User: The target is a bacterial EVE domain-containing protein.

Target sequence: MARNYWLMKCEPTAYTIANLARDGSTSWEGVRNYQARNFMRDTMKVGDAVLFYASNAEPSGVTGIAKVSREAHPDHYAWKKGHKYFDPKSTKTDPIWHMVEISFVEQFPDTLPLSTLKATKALRNMMVTKKGSRLSIQPVTKAEFNIVVHLGRSAPASTDTPTH

Starting binder sequence: QDEPDKPFTEKERKEFEKFLKLLAKHAEDKNIREAAEFLLKRLEAGYPGIENFIRDLFEENKDELIEKGLISKDGKFLQ

Folding the sequences together gives this model.
Amino acid sequence: MARNYWLMKCEPTAYTIANLARDGSTSWEGVRNYQARNFMRDTMKVGDAVLFYASNAEPSGVTGIAKVSREAHPDHYAWKKGHKYFDPKSTKTDPIWHMVEISFVEQFPDTLPLSTLKATKALRNMMVTKKGSRLSIQPVTKAEFNIVVHLGRSAPASTDTPTH
Amino acid sequence: QDEPDKPFTEKERKEFEKFLKLLAKHAEDKNIREAAEFLLKRLEAGYPGIENFIRDLFEENKDELIEKGLISKDGKFLQ
């Protein structure tokens, strides 16, 4: 079964990888960019892997790993009058905005900084390392995901032995 | 099973610590300086699994240090 790999940005003042570890899972609401919405609605599947990226932080960077645990469904905050995510153009019968649920997998021992990602030649094509990359949900290749996870952990995760 | 990084010998560890310090101080690219600082902290703390990233950083950036006269063409440290 093929799966996709993603990077998802969140400011630490709103929600952190430690908050996700505490909660187990969270809804990813409030996405109001059409391209990011399209990734969630059209491409993202349960079981997809997620790099949890802390934006506007010191340092900004990848803080851990999550997985998609619920497929895209309407972002109900778009219907909540007075809420910061309210959008009167989005209706229950024709919802514009969607959200997914993600679940905690792993927290890195410290933030893997954006500067380290930019300094890693094998990641030169990774969207987050390029100038003008403002998209909060970005596709990541399997190879890029594996490099980031390896560098973030400092060692491979211990898994089942293959000696069966 | 996975391809684990080859551990540094004692001599290699000391040499790469010097390399990372030179890079953190002298590299013109801010991202390279900050990456060198990050990796140096992990190396000094004894974190495993960063050796190949440090080797790659050396190979990709040694020419700048050679040009600045900080290491020799064969990779030996100049003062």

All structures and changes in binding discussed here are computer predictions, not laboratory measurements.

What does the replacement R42H do to the binder?

Reply: R42, in the binder's second helix, forms a salt bridge with target D110 and hydrogen bonds with S154 and the backbone of L151 and G152. The mutant is predicted to weaken binding, and it has no reliable placement on the target. Histidine is shorter than arginine and mostly uncharged, so it probably cannot maintain those links, and nothing here makes up for them. The starting design remains the running best.

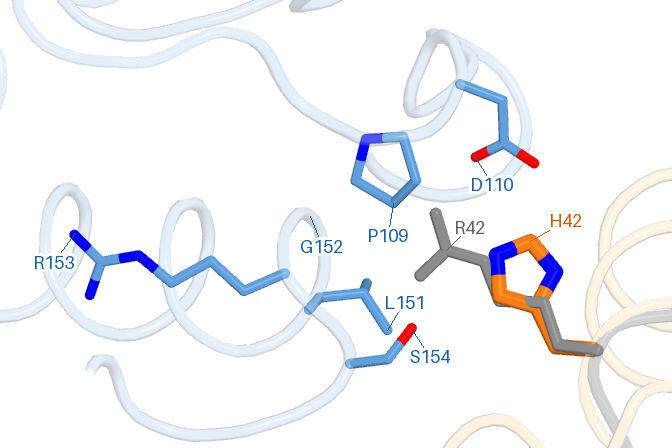
R42H overlaid on the earlier design's pose, with the old side chain gray, the new one orange and target residues, including D110, L151 and S154, blue. Only one of the repeated predictions is pictured each time, with dashes for its possible hydrogen bonds; the text counts only contacts that most of the models share.

User: What about E34K+I50V?

Reply: Binder E34, in the second helix, lies against target S115 and hydrogen bonds to it, while I50, in the third helix, rests on target S154. Predicted binding is essentially unchanged, so neither replacement is kept. K34 still meets S115 but without the hydrogen bond, and the smaller V50 only grazes S154. Neither the bond nor the fuller contact seems essential, although opposing effects could cancel.

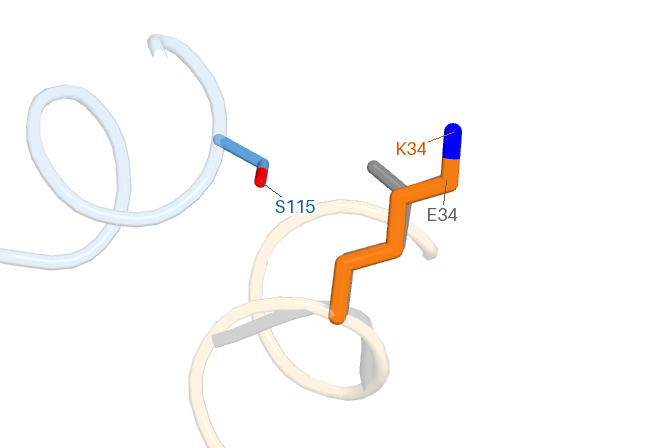
E34K beside target S115.

User: How does D5S+E37K fare?

Reply: D5, in the binder's opening loop, just brushes target H150, and E37, in the second helix, has no lasting contact with the target. Together the replacements are predicted to strengthen binding, making this mutant the running best. Neither new residue holds a contact. Elsewhere, binder E60 gains a salt bridge with target R124, and binder E34 loses its hydrogen bond to S115. Making the binder less negative may help, but the contacts give no direct explanation, and neither replacement can be credited alone.

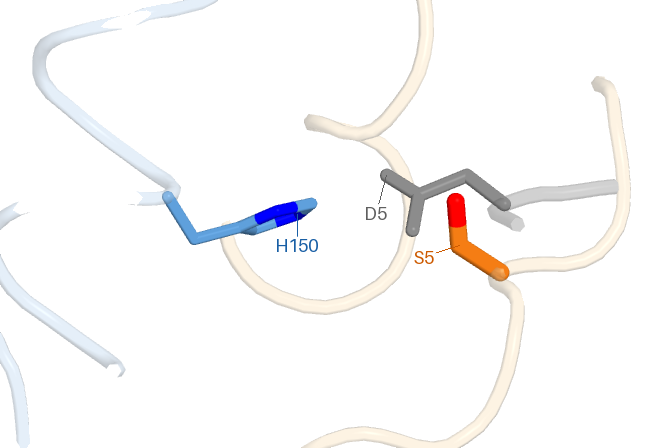
D5S near target H150.

User: What happens with Q1N+F38Y+R42A on top of that?

Reply: Binder Q1 makes no regular contact. F38, in the second helix, sits against target L112, P113 and T116, and R42 at this stage pairs with D110 and hydrogen bonds to the L151 backbone. This combination is predicted to strengthen binding, and it becomes the running best.

N1 stays unengaged. Y38 keeps the phenylalanine's contacts, adds target L151 and A155, and hydrogen bonds to the L151 backbone, while A42 rests on S154. The binder shifts: its A45 meets target P156, its Y47 trades A155 and P156 for R153, and its E60 loses the bridge to R124. Plausibly alanine makes room for tyrosine to take over arginine's backbone bond, a compensation R42H lacks, though the individual contributions are not separated.

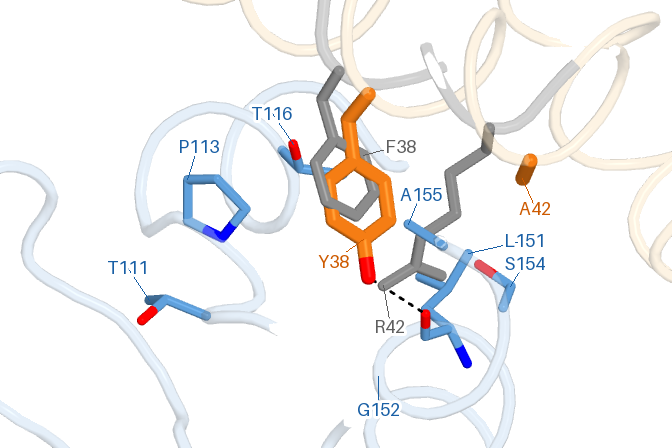
F38Y and R42A among target residues including P113, T116, L151, S154 and A155.

User: Binder F58, in the third helix, has no consistent contact with the target. What does F58Y do?

Reply: It is predicted to weaken binding greatly and is dropped. Y58 does not engage the target either. Binder Y38 gains a hydrogen bond to the target's A155 backbone, and binder A45 loses its contact with P156, which hardly explains so large a change. The added hydroxyl may disturb the packing of the binder's own helices.

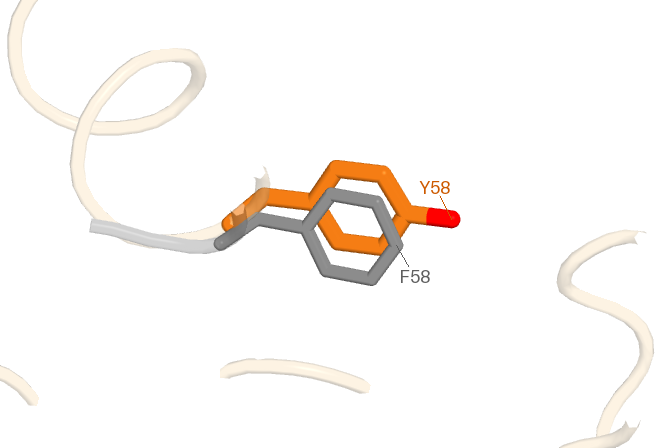
F58Y, with no target residue close enough to be drawn.

User: And I50E?

Reply: In the running best, binder I50 only skims target H150 and S154. The prediction is that glutamate weakens binding sharply, with no dependable bound arrangement. Since valine is tolerated in the earlier mutant, the trouble is more likely the charge than the loss of isoleucine's exact shape. A carboxylate is costly to shield from water without a partner. I50 stays.

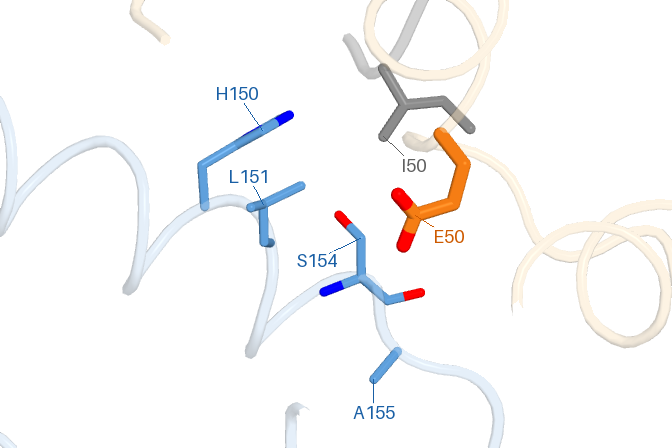
I50E beside target H150, L151, S154 and A155.

User: Binder N31, in the second helix, lies against target S115 and K118. How does N31Q turn out?

Reply: This mutant is predicted to weaken binding substantially, so N31 is retained. Q31 touches S115 but no longer K118. Its binder neighbor I32 loses contact with target A119, although E34 regains the hydrogen bond to S115. The amide is the same, so the extra methylene probably spoils a close fit at this end of the helix.

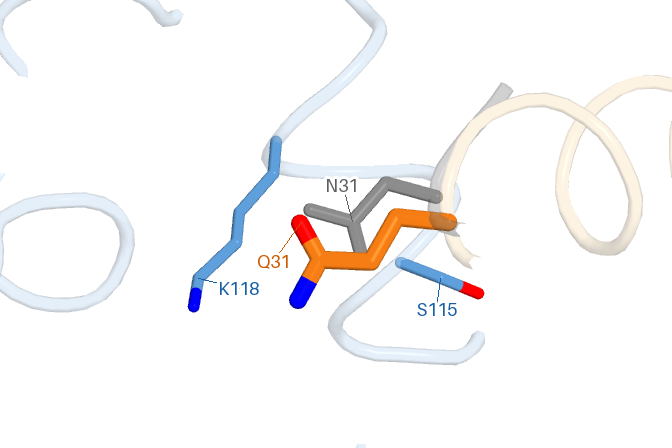
N31Q beside target S115 and K118.

User: What is the effect of Y47F?

Reply: Y47, in the loop between the binder's second and third helices, contacts target H150, R153 and S154. Phenylalanine is predicted to weaken binding and is not adopted. F47 retains only the contact with S154. The hydroxyl is the sole difference, so it may help seat the residue against this polar patch, even though Y47 shows no hydrogen bond to the target.

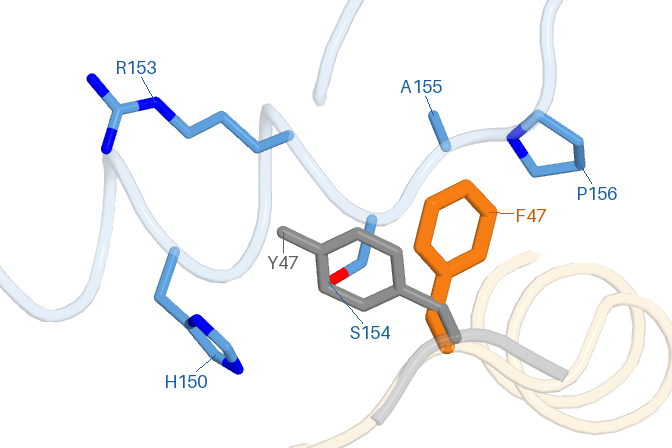
Y47F near target H150, R153, S154, A155 and P156.

User: What about Y47E at the same position?

Reply: This again replaces the tyrosine lying against target H150, R153 and S154. It is predicted to weaken binding severely, leaving the binder's placement uncertain. Polarity alone is apparently not enough, even with R153 nearby. Glutamate cannot donate a hydrogen bond as a hydroxyl can, and its charge may sit poorly near the target's backbone carbonyls. The running best is unchanged.

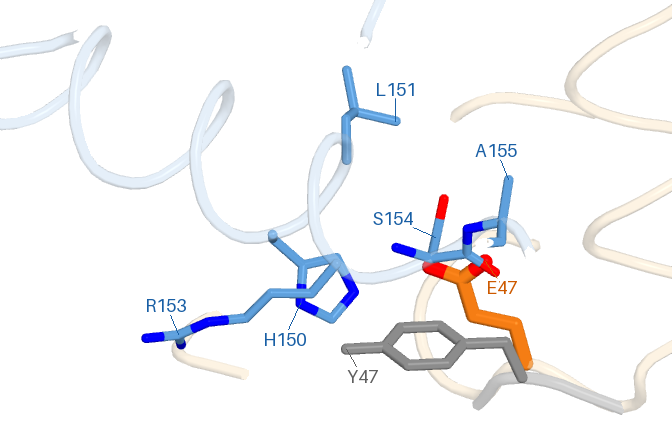
Y47E overlaid on the earlier design's pose, near target H150, R153 and S154.

User: How does L39R+A45R compare with the running best?

Reply: Both positions are in the binder's second helix, where L39 lightly touches target L151 and A45 rests on target P156. The pair is predicted to weaken binding by a wide margin and is discarded. No trustworthy pose emerges. R39 may put a charge where the binder needs hydrophobic packing, and R45 may crowd a spot that suits alanine, but either could be responsible.

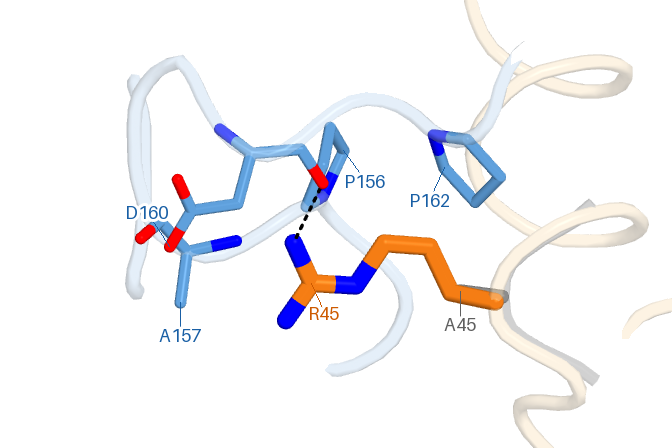
A45R near target P156, A157, D160 and P162.

User: What does Y47S do?

Reply: The residue replaced is still the binder tyrosine that meets target H150, R153 and S154. Serine is predicted to strengthen binding, and this mutant becomes the running best. S47 gives up the contacts with H150 and R153, but stays against S154 and hydrogen bonds to its backbone. A short side chain probably lets the loop settle close enough for that bond. The aromatic ring is evidently dispensable, and the two residues that fare better here, serine and tyrosine, both carry a neutral hydroxyl.

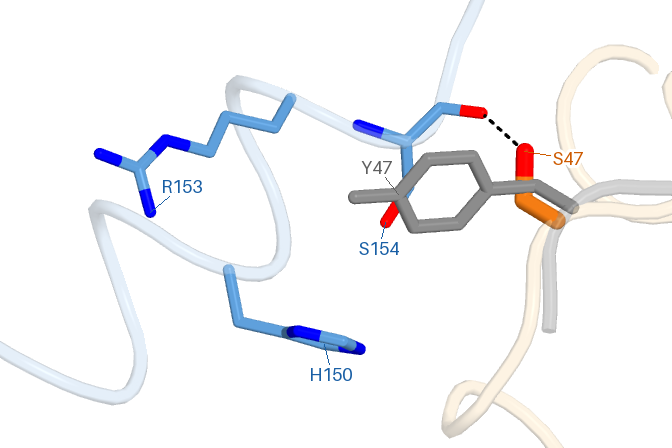
Y47S beside target H150, R153 and S154.

User: What comes of E28D+E44R+E67K?

Reply: These binder glutamates lie in a loop, the second helix and the third helix, respectively, and none keeps up a contact with the target. The mutant leaves predicted binding about where it is and is not carried forward. The new residues do not engage the target either. Two charge reversals make little net difference, which suggests that a more positive binder is not automatically better.

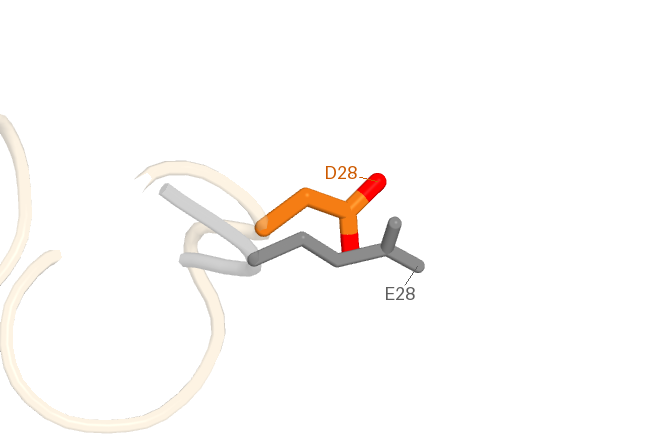
E28D, with no target residue within drawing range.

User: And I32Y+E34L?

Reply: In the binder's second helix, I32 contacts target A119 and E34 contacts target S115. These replacements are predicted to weaken binding markedly, with no well-defined complex, so both are dropped. Tyrosine may be too bulky for the space against A119, or leucine may suit the polar S115 poorly. Lysine's earlier tolerance at position 34 points tentatively toward Y32, but leucine is chemically quite different and is not tested alone.

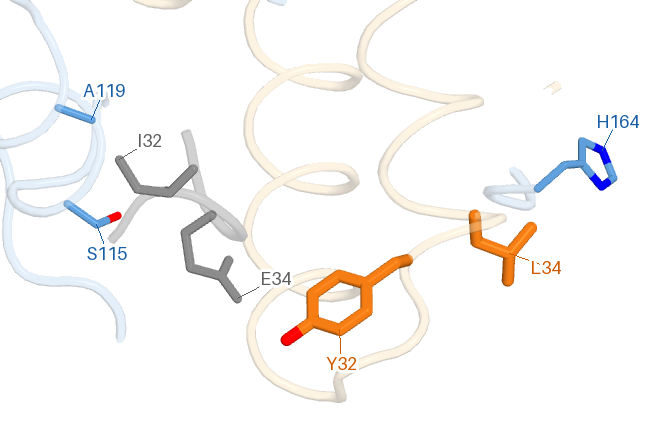
I32Y and E34L overlaid on the earlier design's pose, near target S115, A119 and H164.

User: What does E28D do by itself?

Reply: Binder E28 sits in a loop without a stable target contact. Predicted binding holds roughly steady, and E28 stays. D28 finds no partner on the target either, so shortening this side chain while keeping its charge seems to matter little.

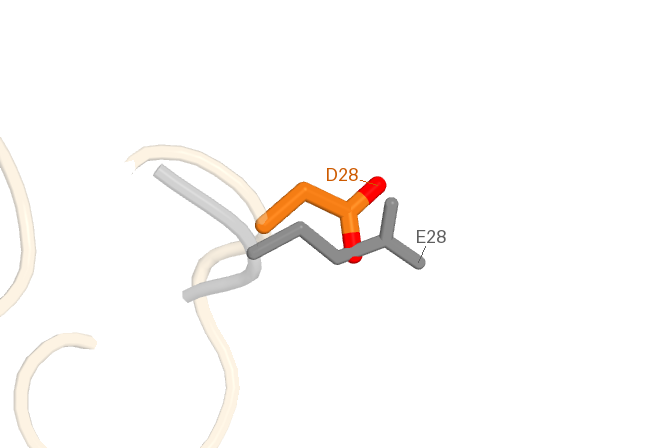
E28D as a single replacement, with no target residue near enough to show.

User: And E67K by itself?

Reply: Binder E67, in the third helix, takes no regular part in the interface. The replacement is predicted neither to strengthen nor to weaken binding appreciably, and the running best stands. K67 also stays clear of the target, which probably explains why either charge is acceptable.

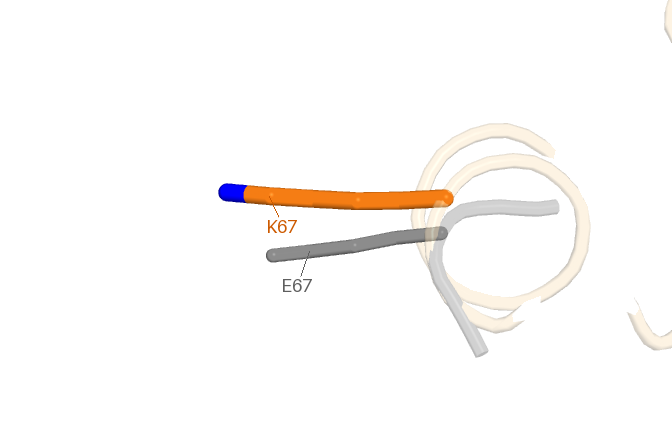
E67K, with no target residue close enough to appear.

User: What about E34R+A35L+Y38G?

Reply: Along the binder's second helix, E34 meets target S115 and A35 meets T116. Y38 lies against target L112, P113, T116, L151 and A155 and hydrogen bonds to the L151 backbone. The mutant is predicted to weaken binding drastically and is set aside. Its position on the target is unresolved. Glycine removes the ring and hydroxyl and tends to destabilize helices, while leucine may crowd T116. Losing Y38 is a likely cause, but the three effects cannot be separated.

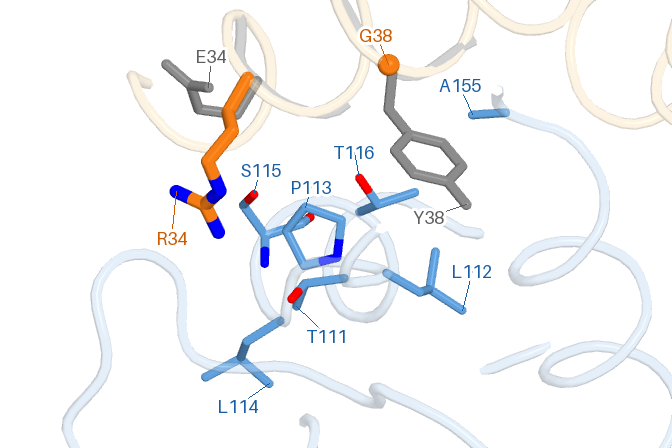
Y38G and E34R overlaid on the earlier design's pose, near target residues including L112, P113, S115, T116 and A155.

User: Which design is best overall, and what does this target want from a binder?

Reply: The best carries Q1N+D5S+E37K+F38Y+R42A+Y47S. It is predicted to bind far more strongly than the starting design, with a confidently modelled interface.

Final binder sequence: NDEPSKPFTEKERKEFEKFLKLLAKHAEDKNIREAAKYLLKALEAGSPGIENFIRDLFEENKDELIEKGLISKDGKFLQ

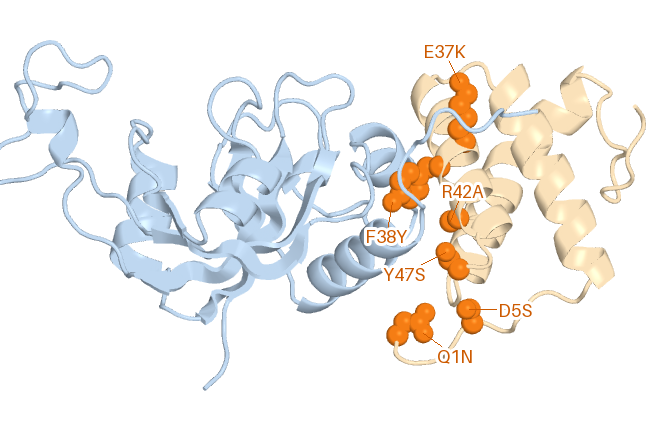
The whole final complex, with the target pale blue, the binder pale orange and side chains that differ from the start as orange spheres.

The predictions favor a closely fitting second helix. Binder N31, I32, E34 and A35 line the target's S115, T116, K118 and A119, with asparagine preferred to glutamine at 31. Tyrosine at 38 covers the patch around target L112, P113 and L151 and bonds to the backbone, accompanied by a small alanine at 42. Binder K41 supplies a salt bridge to target D110, and A45 rests on P156.

In the following loop, they favor a small hydroxyl side chain at 47 for the target's S154 backbone, while the backbone of binder P48 and G49 hydrogen bonds to target H150. In the third helix, F53 provides a hydrophobic face for target T120, I147 and L151, and D56 and E60 lie against K121, though these three binder positions go untested.

The predictions argue against glutamate at 47 or 50, phenylalanine at 47, histidine at 42 and tyrosine at 58, even though that last position is off the interface. They also disfavor the combinations that put bulkier residues at 32, 35, 39 or 45 or remove the ring at 38. Binder positions 28 and 67, and probably 44, tolerate the replacements tried but offer no predicted gain.